Tuning an antibody against an Ldh family oxidoreductase

The starting design is an antibody Fv, a paired heavy-chain and light-chain variable domain, set against a mostly helical site on a sequence from an Ldh family oxidoreductase. Every structure and outcome here is computed by a structural model, so the effects are plausible but have not been measured.

The target: MALESFKAQISLLLEEMVNQPEDQHEIQEQLREKLREMRAMGLPLPADLVELEKRLDDDFYAAGT

The starting design: VH: DVQLVESGGGLVQPGGSRKLSCAASGFTIGRTIMHWVRQAPEKGLEWVAYIIPGIDFGYYADTVKGRFTISRDNPKNTLFLQMTSLRSEDTAMYYCARDLQSRGRRQQALDVWGAGTTVTVSS VL: DIQLTQSPASLAVSLGQRVTISCRASESVYYDGTNFMQWYQQKPGQPPKLLIYAASNLQSGVPARFSGSGSGTDFSLNIHPVEEDDIAMYFCQQGLILPYTFGGGTKLEIK

Predicted structure:
Amino acid sequence: MALESFKAQISLLLEEMVNQPEDQHEIQEQLREKLREMRAMGLPLPADLVELEKRLDDDFYAAGT
Amino acid sequence: DVQLVESGGGLVQPGGSRKLSCAASGFTIGRTIMHWVRQAPEKGLEWVAYIIPGIDFGYYADTVKGRFTISRDNPKNTLFLQMTSLRSEDTAMYYCARDLQSRGRRQQALDVWGAGTTVTVSS
Amino acid sequence: DIQLTQSPASLAVSLGQRVTISCRASESVYYDGTNFMQWYQQKPGQPPKLLIYAASNLQSGVPARFSGSGSGTDFSLNIHPVEEDDIAMYFCQQGLILPYTFGGGTKLEIK
């Protein structure tokens, strides 16, 4: 329930981010918040979602050029 | 006209490597969620991976995680699947597919598929 | 992982008849107002072709004799009237929970 629900919400936010690029910053913040909620609840963050966290942070700095 | 054309398949030995390509036309892959799906003879369809554009985040099925890498070359409008440590169970027709995207909607469906390219893993 | 069970595995019908293909999900694919269930047609030697998305929406270019219904865990693809061009495999697919999964397929023949 909890882990699968979070993974479903993350997947949907990723699709929404692509479909609504004008809201990208807001949706990226929602993604970061969702990952923080998973950690705060003691849910294990699979390696895939740890990579997502990295990509969200790197996107703001690496894509600028 | 939207079109996807896969290439790079063929016969490979177990433990070998293969890089598949998917050339897109009629839309920009750099703004589109793209997928790889495979179909083995006499088996069903199996989702393999997708890539989220922008952040270029790839997600993989457990069966290929750590062995396959999805990537793209936006100037060439081309999607890739780098396969390593290939096993006999990786033998399949490999399709690239476009995620159906529409503003304000969440569907996660595959609206355009290529014709596929076959990878055969055999000793 | 969500398992999708299709029934029947195969069927043969006469031209002009109605066909109903079932797909049952091991967990609900409904979230926030959307059922994340798709239907595809695959003819021999061809890739899958999207017919229905989000349970009941007809993809552009797909004939109106195809329709989809259902919610939660139980979904159906309906074809009426069946035409010779409909000889194919039909697959359901859920798009809510990664990894996305497909049903085992239903083979449609014309007798």

Numbering runs sequentially along each chain. The light chain rests on target Ala8 and Leu12, while heavy-chain CDR-H2 covers target Leu14 and Val18 and reaches the helical stretch from Asp48 to Arg55. CDR-H3 makes largely polar contacts between target Ser11 and Glu22. Each mutant is compared with the baseline, the best design so far.

What happens on changing heavy-chain aspartate 99 to asparagine? The aspartate sits close to the like charge of target Glu15.

Prediction: Binding is weaker, and the model cannot place the mutant reliably. Removing a repulsion ought to help, so the contacts do not explain this.

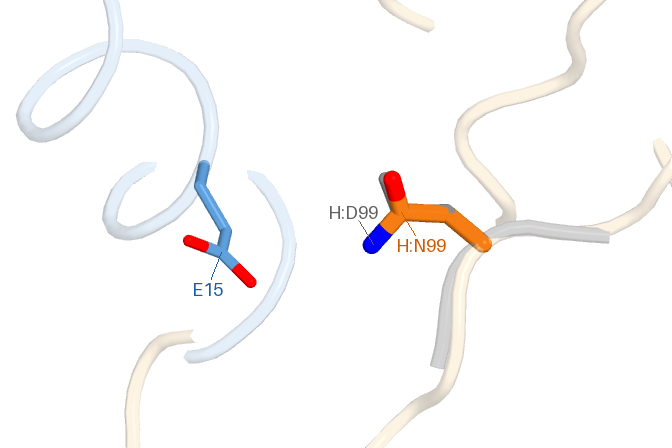
Heavy-chain aspartate 99 to asparagine beside target Glu15, with the old side chain gray, the new one orange and the target blue. Here and below, any dashes link polar atoms that lie close in one sampled model; a bond that most other predictions lack is treated as absent in the text.

What about heavy-chain proline 53 to valine and glycine 104 to aspartate, with light-chain isoleucine 97 to phenylalanine? The proline packs against target Val18, the glycine grazes Gln20, and the isoleucine brushes Glu4 and Ala8.

Prediction: The mutant comes out ahead and becomes the baseline. Neither new heavy-chain residue holds a steady contact, but light-chain Phe97 packs against target Glu4 and Ala8, plausibly because a ring reaches further. Heavy-chain Tyr50 also replaces light-chain Tyr100 in hydrogen bonding to target Ser11. This mutant alone cannot apportion the credit.

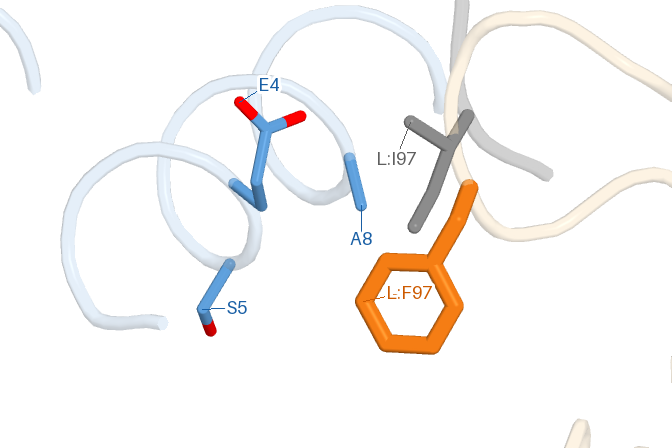
Light-chain isoleucine 97 to phenylalanine, with target Glu4, Ser5 and Ala8.

How does the heavy chain take isoleucine 55 to leucine, glutamine 101 to asparagine and arginine 103 to phenylalanine? The isoleucine packs on target Phe60 and makes a backbone hydrogen bond with Arg55. The glutamine lies against target Val18 and Asn19, and the arginine skims Asn19 and Gln20.

Prediction: The modelled interface deteriorates sharply, leaving no dependable pose. Any of these substitutions could be responsible.

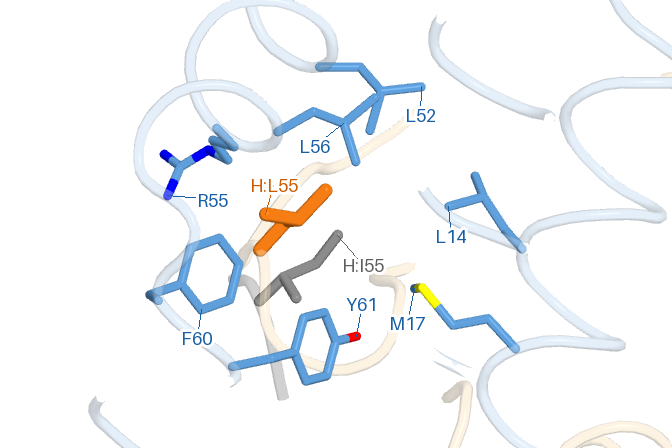
Heavy-chain isoleucine 55 to leucine, overlaid on the baseline pose near target Met17, Arg55 and Phe60.

What follows from heavy-chain aspartate 56 to glycine, aspartate 99 to histidine and glutamine 108 to asparagine? The first makes a backbone hydrogen bond with target Arg55, the second neighbors Glu15, and the third hydrogen bonds to Glu15 and the Ser11 backbone.

Prediction: Binding is much weaker. All the new residues make only glancing contact, and heavy-chain Tyr50 loses its bond to target Ser11. The lost hydrogen bonds are a likely cause.

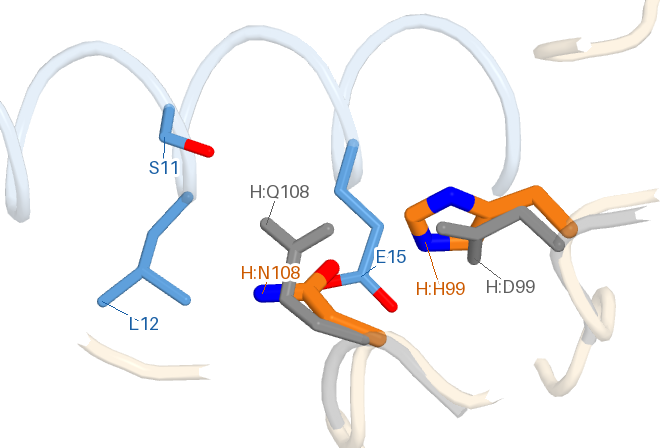
Heavy-chain glutamine 108 to asparagine and aspartate 99 to histidine, with target Ser11, Leu12 and Glu15.

Does it matter if heavy-chain isoleucine 33 and light-chain phenylalanine 97 both become valine? The isoleucine covers target Glu15 and Val18, and the phenylalanine covers Glu4 and Ala8.

Prediction: The pair greatly destabilizes the complex, and no clear binding position emerges. Shrinking both side chains probably sacrifices nonpolar packing.

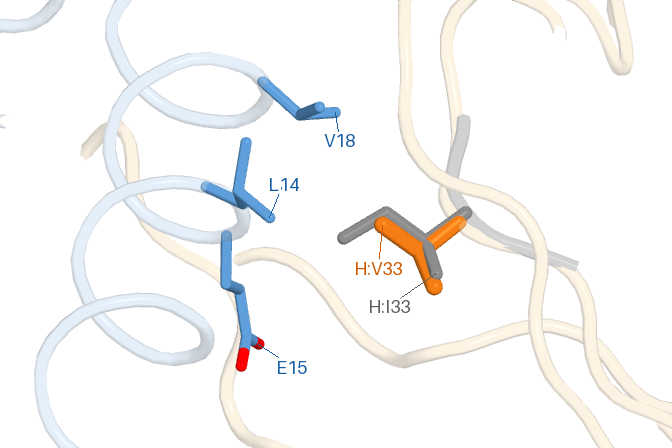
Heavy-chain isoleucine 33 to valine, overlaid on the baseline pose with target Leu14, Glu15 and Val18.

What of heavy-chain arginine 31 to phenylalanine with isoleucine 55 to threonine? The arginine lightly touches target Val18 and Pro21, while the isoleucine meets Arg55 and Phe60.

Prediction: This mutant falls far behind, with its placement uncertain. Polar threonine may suit target Phe60 poorly, though the added ring could also be at fault.

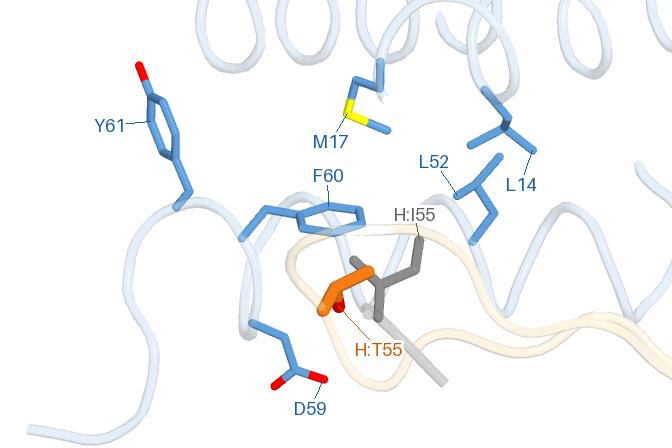
Heavy-chain isoleucine 55 to threonine near target Met17, Asp59 and Phe60.

How does heavy-chain aspartate 99 to isoleucine fare, next to the negative charge of target Glu15?

Prediction: It is expected to be a much weaker binder, with no settled pose. Since asparagine also lost ground, the aspartate may do something beyond its target contacts, perhaps supporting the shape of CDR-H3.

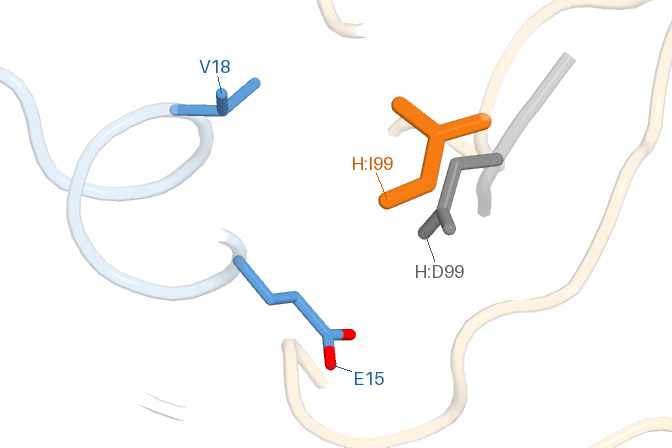
Heavy-chain aspartate 99 to isoleucine, with target Glu15 and Val18.

What if heavy-chain arginine 103 becomes glycine and light-chain leucine 96 becomes serine? The arginine only brushes target Asn19 and Gln20, and the leucine Ala8 and Leu12.

Prediction: Binding weakens greatly, and the model finds no convincing arrangement. Such light contacts do not account for so large a loss.

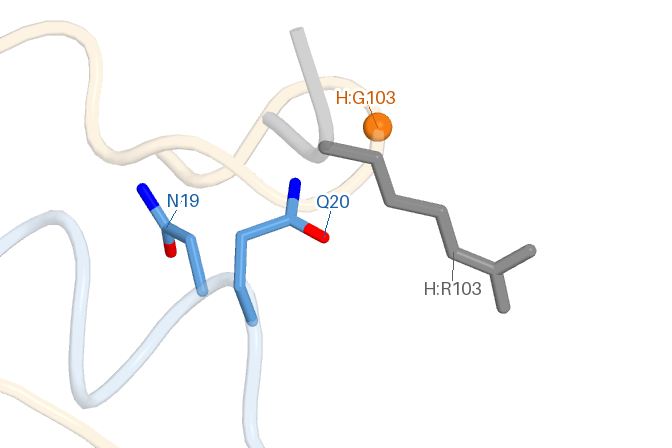
Heavy-chain arginine 103 to glycine, overlaid on the baseline pose with target Asn19 and Gln20.

What comes of heavy-chain tyrosine 59 to histidine and glutamine 107 to arginine, plus light-chain tyrosine 31 to glutamine? In that order, the old residues pack on target Asp48, graze Glu15, and lie against Gln9 and Leu12.

Prediction: The interface deteriorates badly and cannot be modelled with confidence. Giving up both tyrosines may cost packing, but their effects cannot be separated from the arginine's.

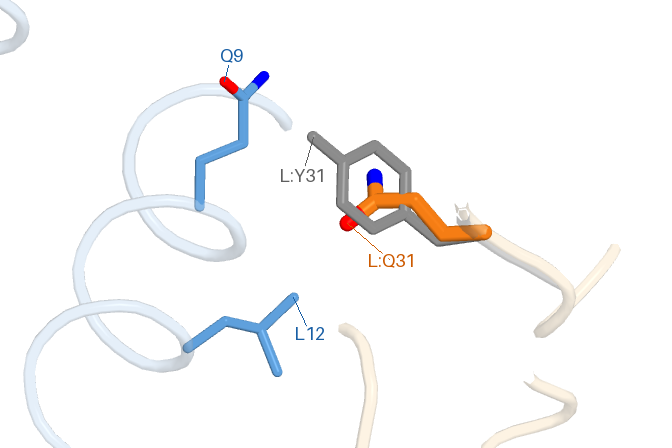
Light-chain tyrosine 31 to glutamine, overlaid on the baseline pose with target Gln9 and Leu12.

What does light-chain phenylalanine 97 to isoleucine do alone? It restores the starting residue where the ring meets target Glu4 and Ala8.

Prediction: The reversal strongly destabilizes the complex, whose pose becomes uncertain. This isolates Phe97 as important in this baseline, probably for its broader packing surface.

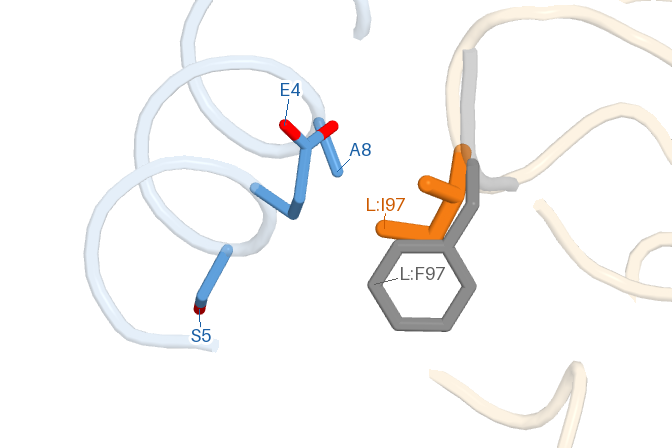
Light-chain phenylalanine 97 to isoleucine, overlaid on the baseline pose with target Glu4, Ser5 and Ala8.

How about heavy-chain glycine 54 to tyrosine and leucine 100 to valine? The glycine has no lasting contact, and the leucine skims target Glu15 and Asn19.

Prediction: The mutant comes out far behind. Heavy-chain Tyr54 packs against and hydrogen bonds to target Gln24, and Val100 keeps the same faint contacts. However, heavy-chain Gln108 loses its backbone bond with target Glu15, and light-chain Tyr31 no longer packs on Gln9. The new contacts may come at the price of a shifted fit.

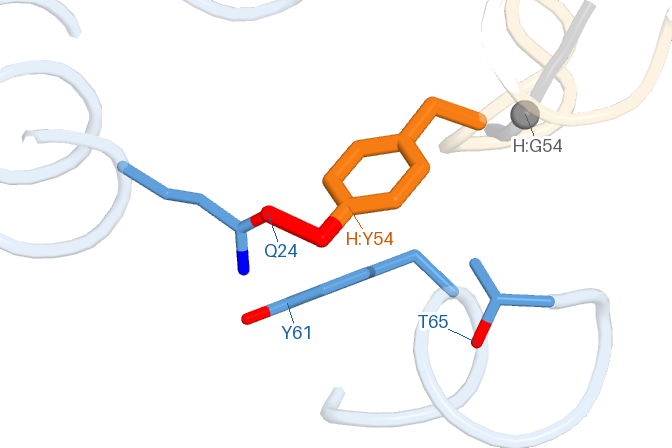
Heavy-chain glycine 54 to tyrosine, with target Gln24, Tyr61 and Thr65.

What results from heavy-chain glycine 54 to alanine and phenylalanine 57 to leucine, with light-chain phenylalanine 97 to tyrosine? The glycine has no steady partner, Phe57 spans target Leu14, Asp48 and Leu52, and Phe97 rests on Glu4 and Ala8.

Prediction: A far weaker binder is expected, and its position is unresolved. Leucine may be too small to span those helical stretches, although the other substitutions remain suspects.

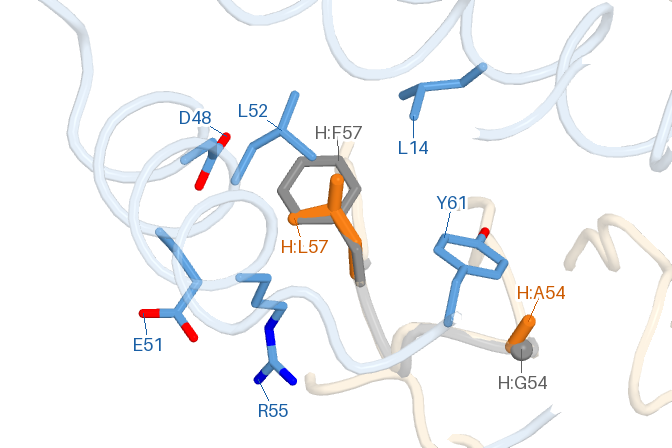
Heavy-chain phenylalanine 57 to leucine and glycine 54 to alanine, overlaid on the baseline pose near target Leu14, Asp48 and Leu52.

What is the effect of heavy-chain glutamine 108 to asparagine by itself? The glutamine hydrogen bonds to target Glu15 and the Ser11 backbone.

Prediction: Binding is much weaker, with no trustworthy pose. Asparagine keeps the amide but is a carbon shorter, so reach probably matters.

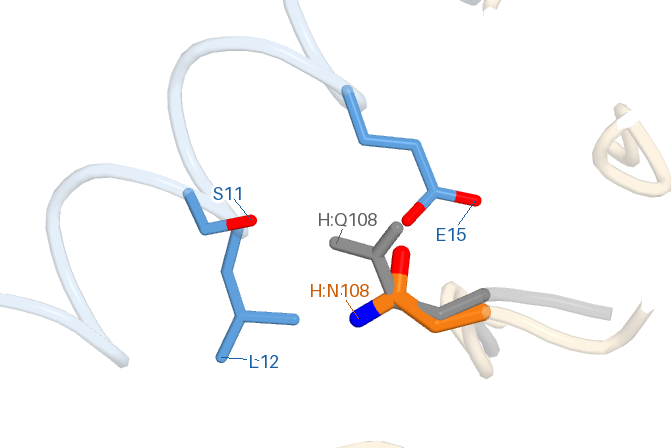
Heavy-chain glutamine 108 to asparagine, with target Ser11, Leu12 and Glu15.

What about heavy-chain serine 102 to lysine and glutamine 107 to serine? The serine makes a backbone hydrogen bond with target Asn19, and the glutamine just grazes Glu15.

Prediction: The modelled interface improves, and both substitutions join the baseline. Heavy-chain Lys102 keeps the Asn19 bond, and Ser107 adds a backbone bond with target Glu15. Heavy-chain Asp104 now hydrogen bonds to target Gln20, Arg105 regains a backbone bond with Asn19, and Asp99 packs on Glu15. CDR-H3 seems to sit closer, though neither substitution can be singled out.

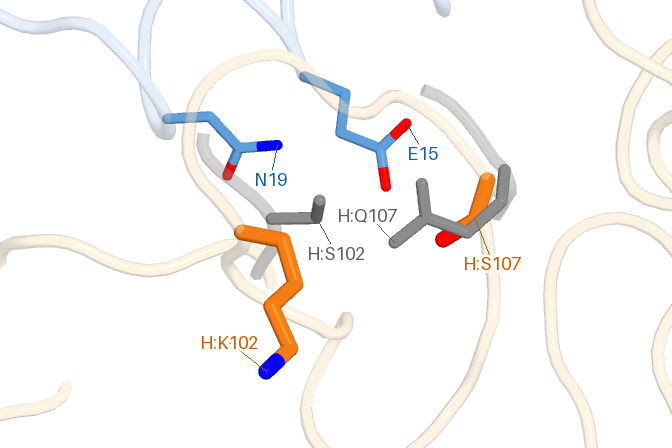
Heavy-chain serine 102 to lysine and glutamine 107 to serine, with target Glu15 and Asn19.

How do heavy-chain glutamine 108 to serine and light-chain tyrosine 31 to leucine compare? The glutamine links target Ser11 and Glu15, and the tyrosine packs against Gln9 and Leu12.

Prediction: The complex is heavily destabilized. Heavy-chain Ser108 bonds to target Glu15 but not Ser11, and light-chain Leu31 scarcely reaches Leu12. Heavy-chain Tyr50, Asp99 and Arg106 also lose packing. Both replacements may be too short.

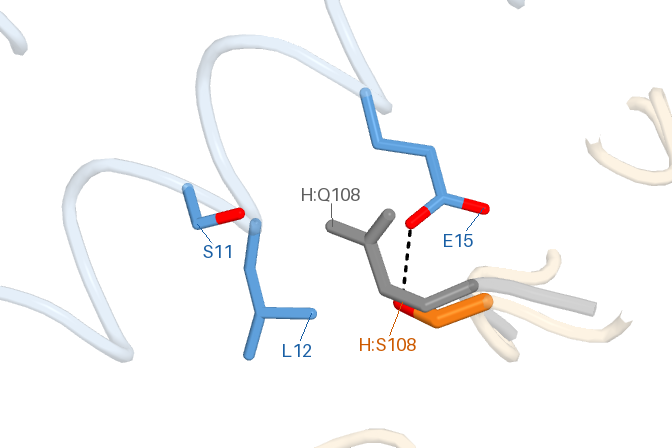
Heavy-chain glutamine 108 to serine, with target Ser11, Leu12 and Glu15.

What happens with heavy-chain isoleucine 52 to valine, where the side chain presses on target Leu14?

Prediction: Binding is stronger, and this becomes the baseline. Valine still packs on target Leu14, so the contacts do not explain the gain, though a smaller side chain may fit more easily.

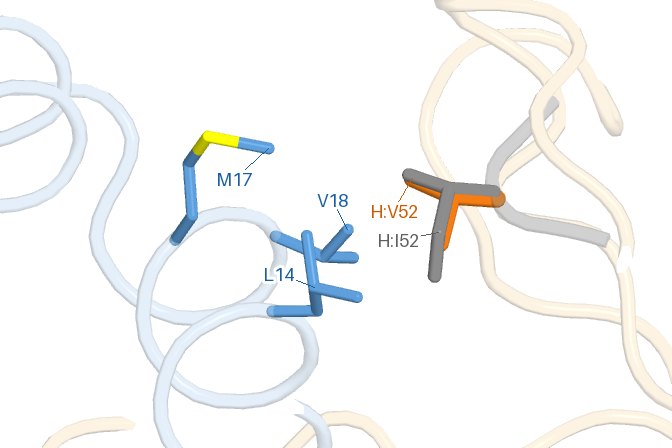
Heavy-chain isoleucine 52 to valine, with target Leu14, Met17 and Val18.

What if heavy-chain aspartate 99 to histidine accompanies light-chain phenylalanine 36 to tyrosine and phenylalanine 97 to isoleucine? The old residues pack, respectively, on target Glu15, on Leu12, and on Glu4 and Ala8.

Prediction: Binding is essentially unchanged, so the baseline stays. Heavy-chain His99 hydrogen bonds to target Glu15, light-chain Tyr36 still covers Leu12, and Ile97 only brushes Glu4 and Ala8. Bonds gained around target Glu15 and Val18 may offset losses, including that of the heavy-chain Gln108 bond to Ser11. The cost of losing Phe97 apparently depends on context.

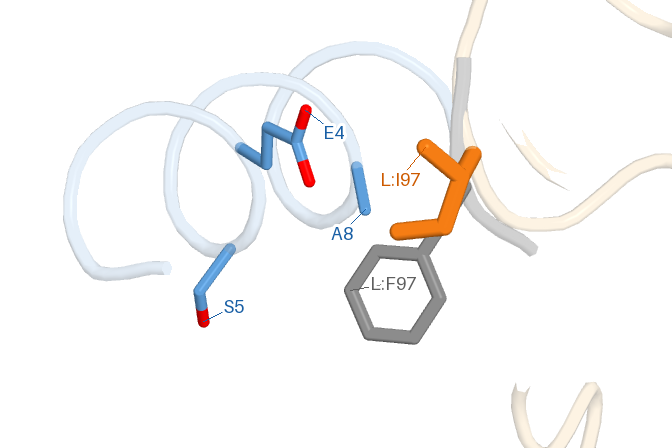
Light-chain phenylalanine 97 to isoleucine, with target Glu4, Ser5 and Ala8.

What comes of heavy-chain arginine 31 to glycine, valine 53 to proline and aspartate 56 to asparagine? The arginine grazes target Val18, the valine has no steady contact, and the aspartate skims Arg55.

Prediction: The mutant comes out behind. Heavy-chain Gly31 still grazes target Val18, Pro53 packs on it, and Asn56 makes a backbone bond with Arg55. But heavy-chain Tyr50 stops packing on target Ser11 and Leu14, and Asp99 on Glu15, which may outweigh those gains.

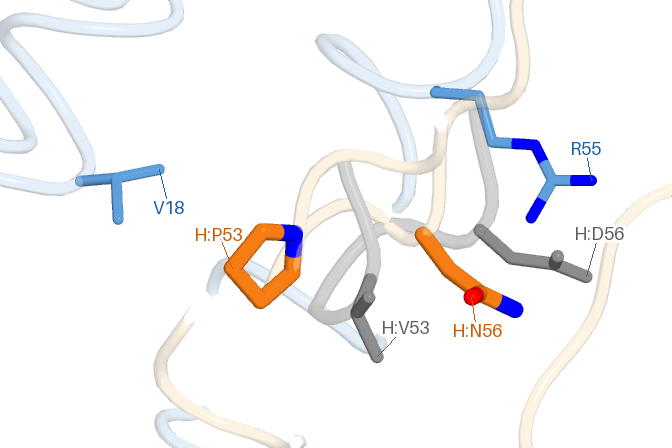
Heavy-chain aspartate 56 to asparagine and valine 53 to proline, with target Val18 and Arg55.

The best design overall carries heavy-chain Val52, Val53, Lys102, Asp104 and Ser107, with light-chain Phe97. It comes out far ahead of the start in the prediction, although its modelled interface is only moderately certain.

Its sequence: VH: DVQLVESGGGLVQPGGSRKLSCAASGFTIGRTIMHWVRQAPEKGLEWVAYIVVGIDFGYYADTVKGRFTISRDNPKNTLFLQMTSLRSEDTAMYYCARDLQKRDRRSQALDVWGAGTTVTVSS VL: DIQLTQSPASLAVSLGQRVTISCRASESVYYDGTNFMQWYQQKPGQPPKLLIYAASNLQSGVPARFSGSGSGTDFSLNIHPVEEDDIAMYFCQQGLFLPYTFGGGTKLEIK

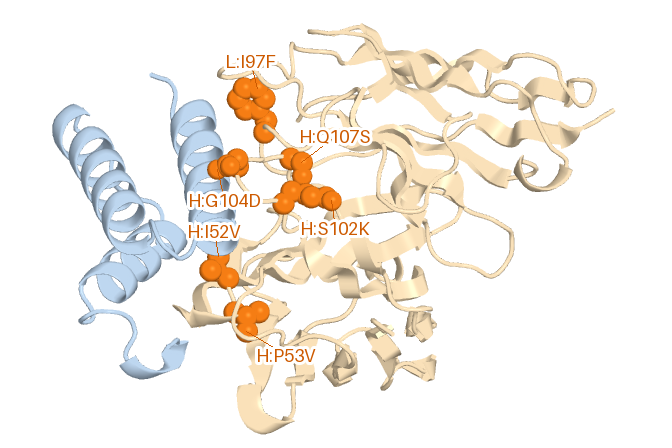
The final complex, with the target pale blue, the binder pale orange and side chains that differ from the start as orange spheres.

For this target, the predictions favor nonpolar cover along its first helix. Light-chain Phe97 supplies a ring over target Glu4 and Ala8, and light-chain Tyr31 and Phe36 cover Leu12. Heavy-chain Ile33, Tyr50, Val52 and Phe57 surround target Leu14, with valine preferred to isoleucine at 52. Of these, only positions 97 and 52 were tested alone.

They also favor a polar CDR-H3, with heavy-chain Gln108 long enough to link target Ser11 and Glu15, and positions 102, 104, 105 and 107 hydrogen bonding to Glu15, Asn19 and Gln20. At the edges, heavy-chain Arg103 and Lys65 form salt bridges with target Glu22 and Asp48.

The predictions argue against shortening heavy-chain Gln108, removing light-chain Phe97 without other changes, or chasing peripheral contacts at the expense of central ones. Despite the like charge beside heavy-chain Asp99, asparagine and isoleucine are disfavored there, and histidine breaks even only in one combination.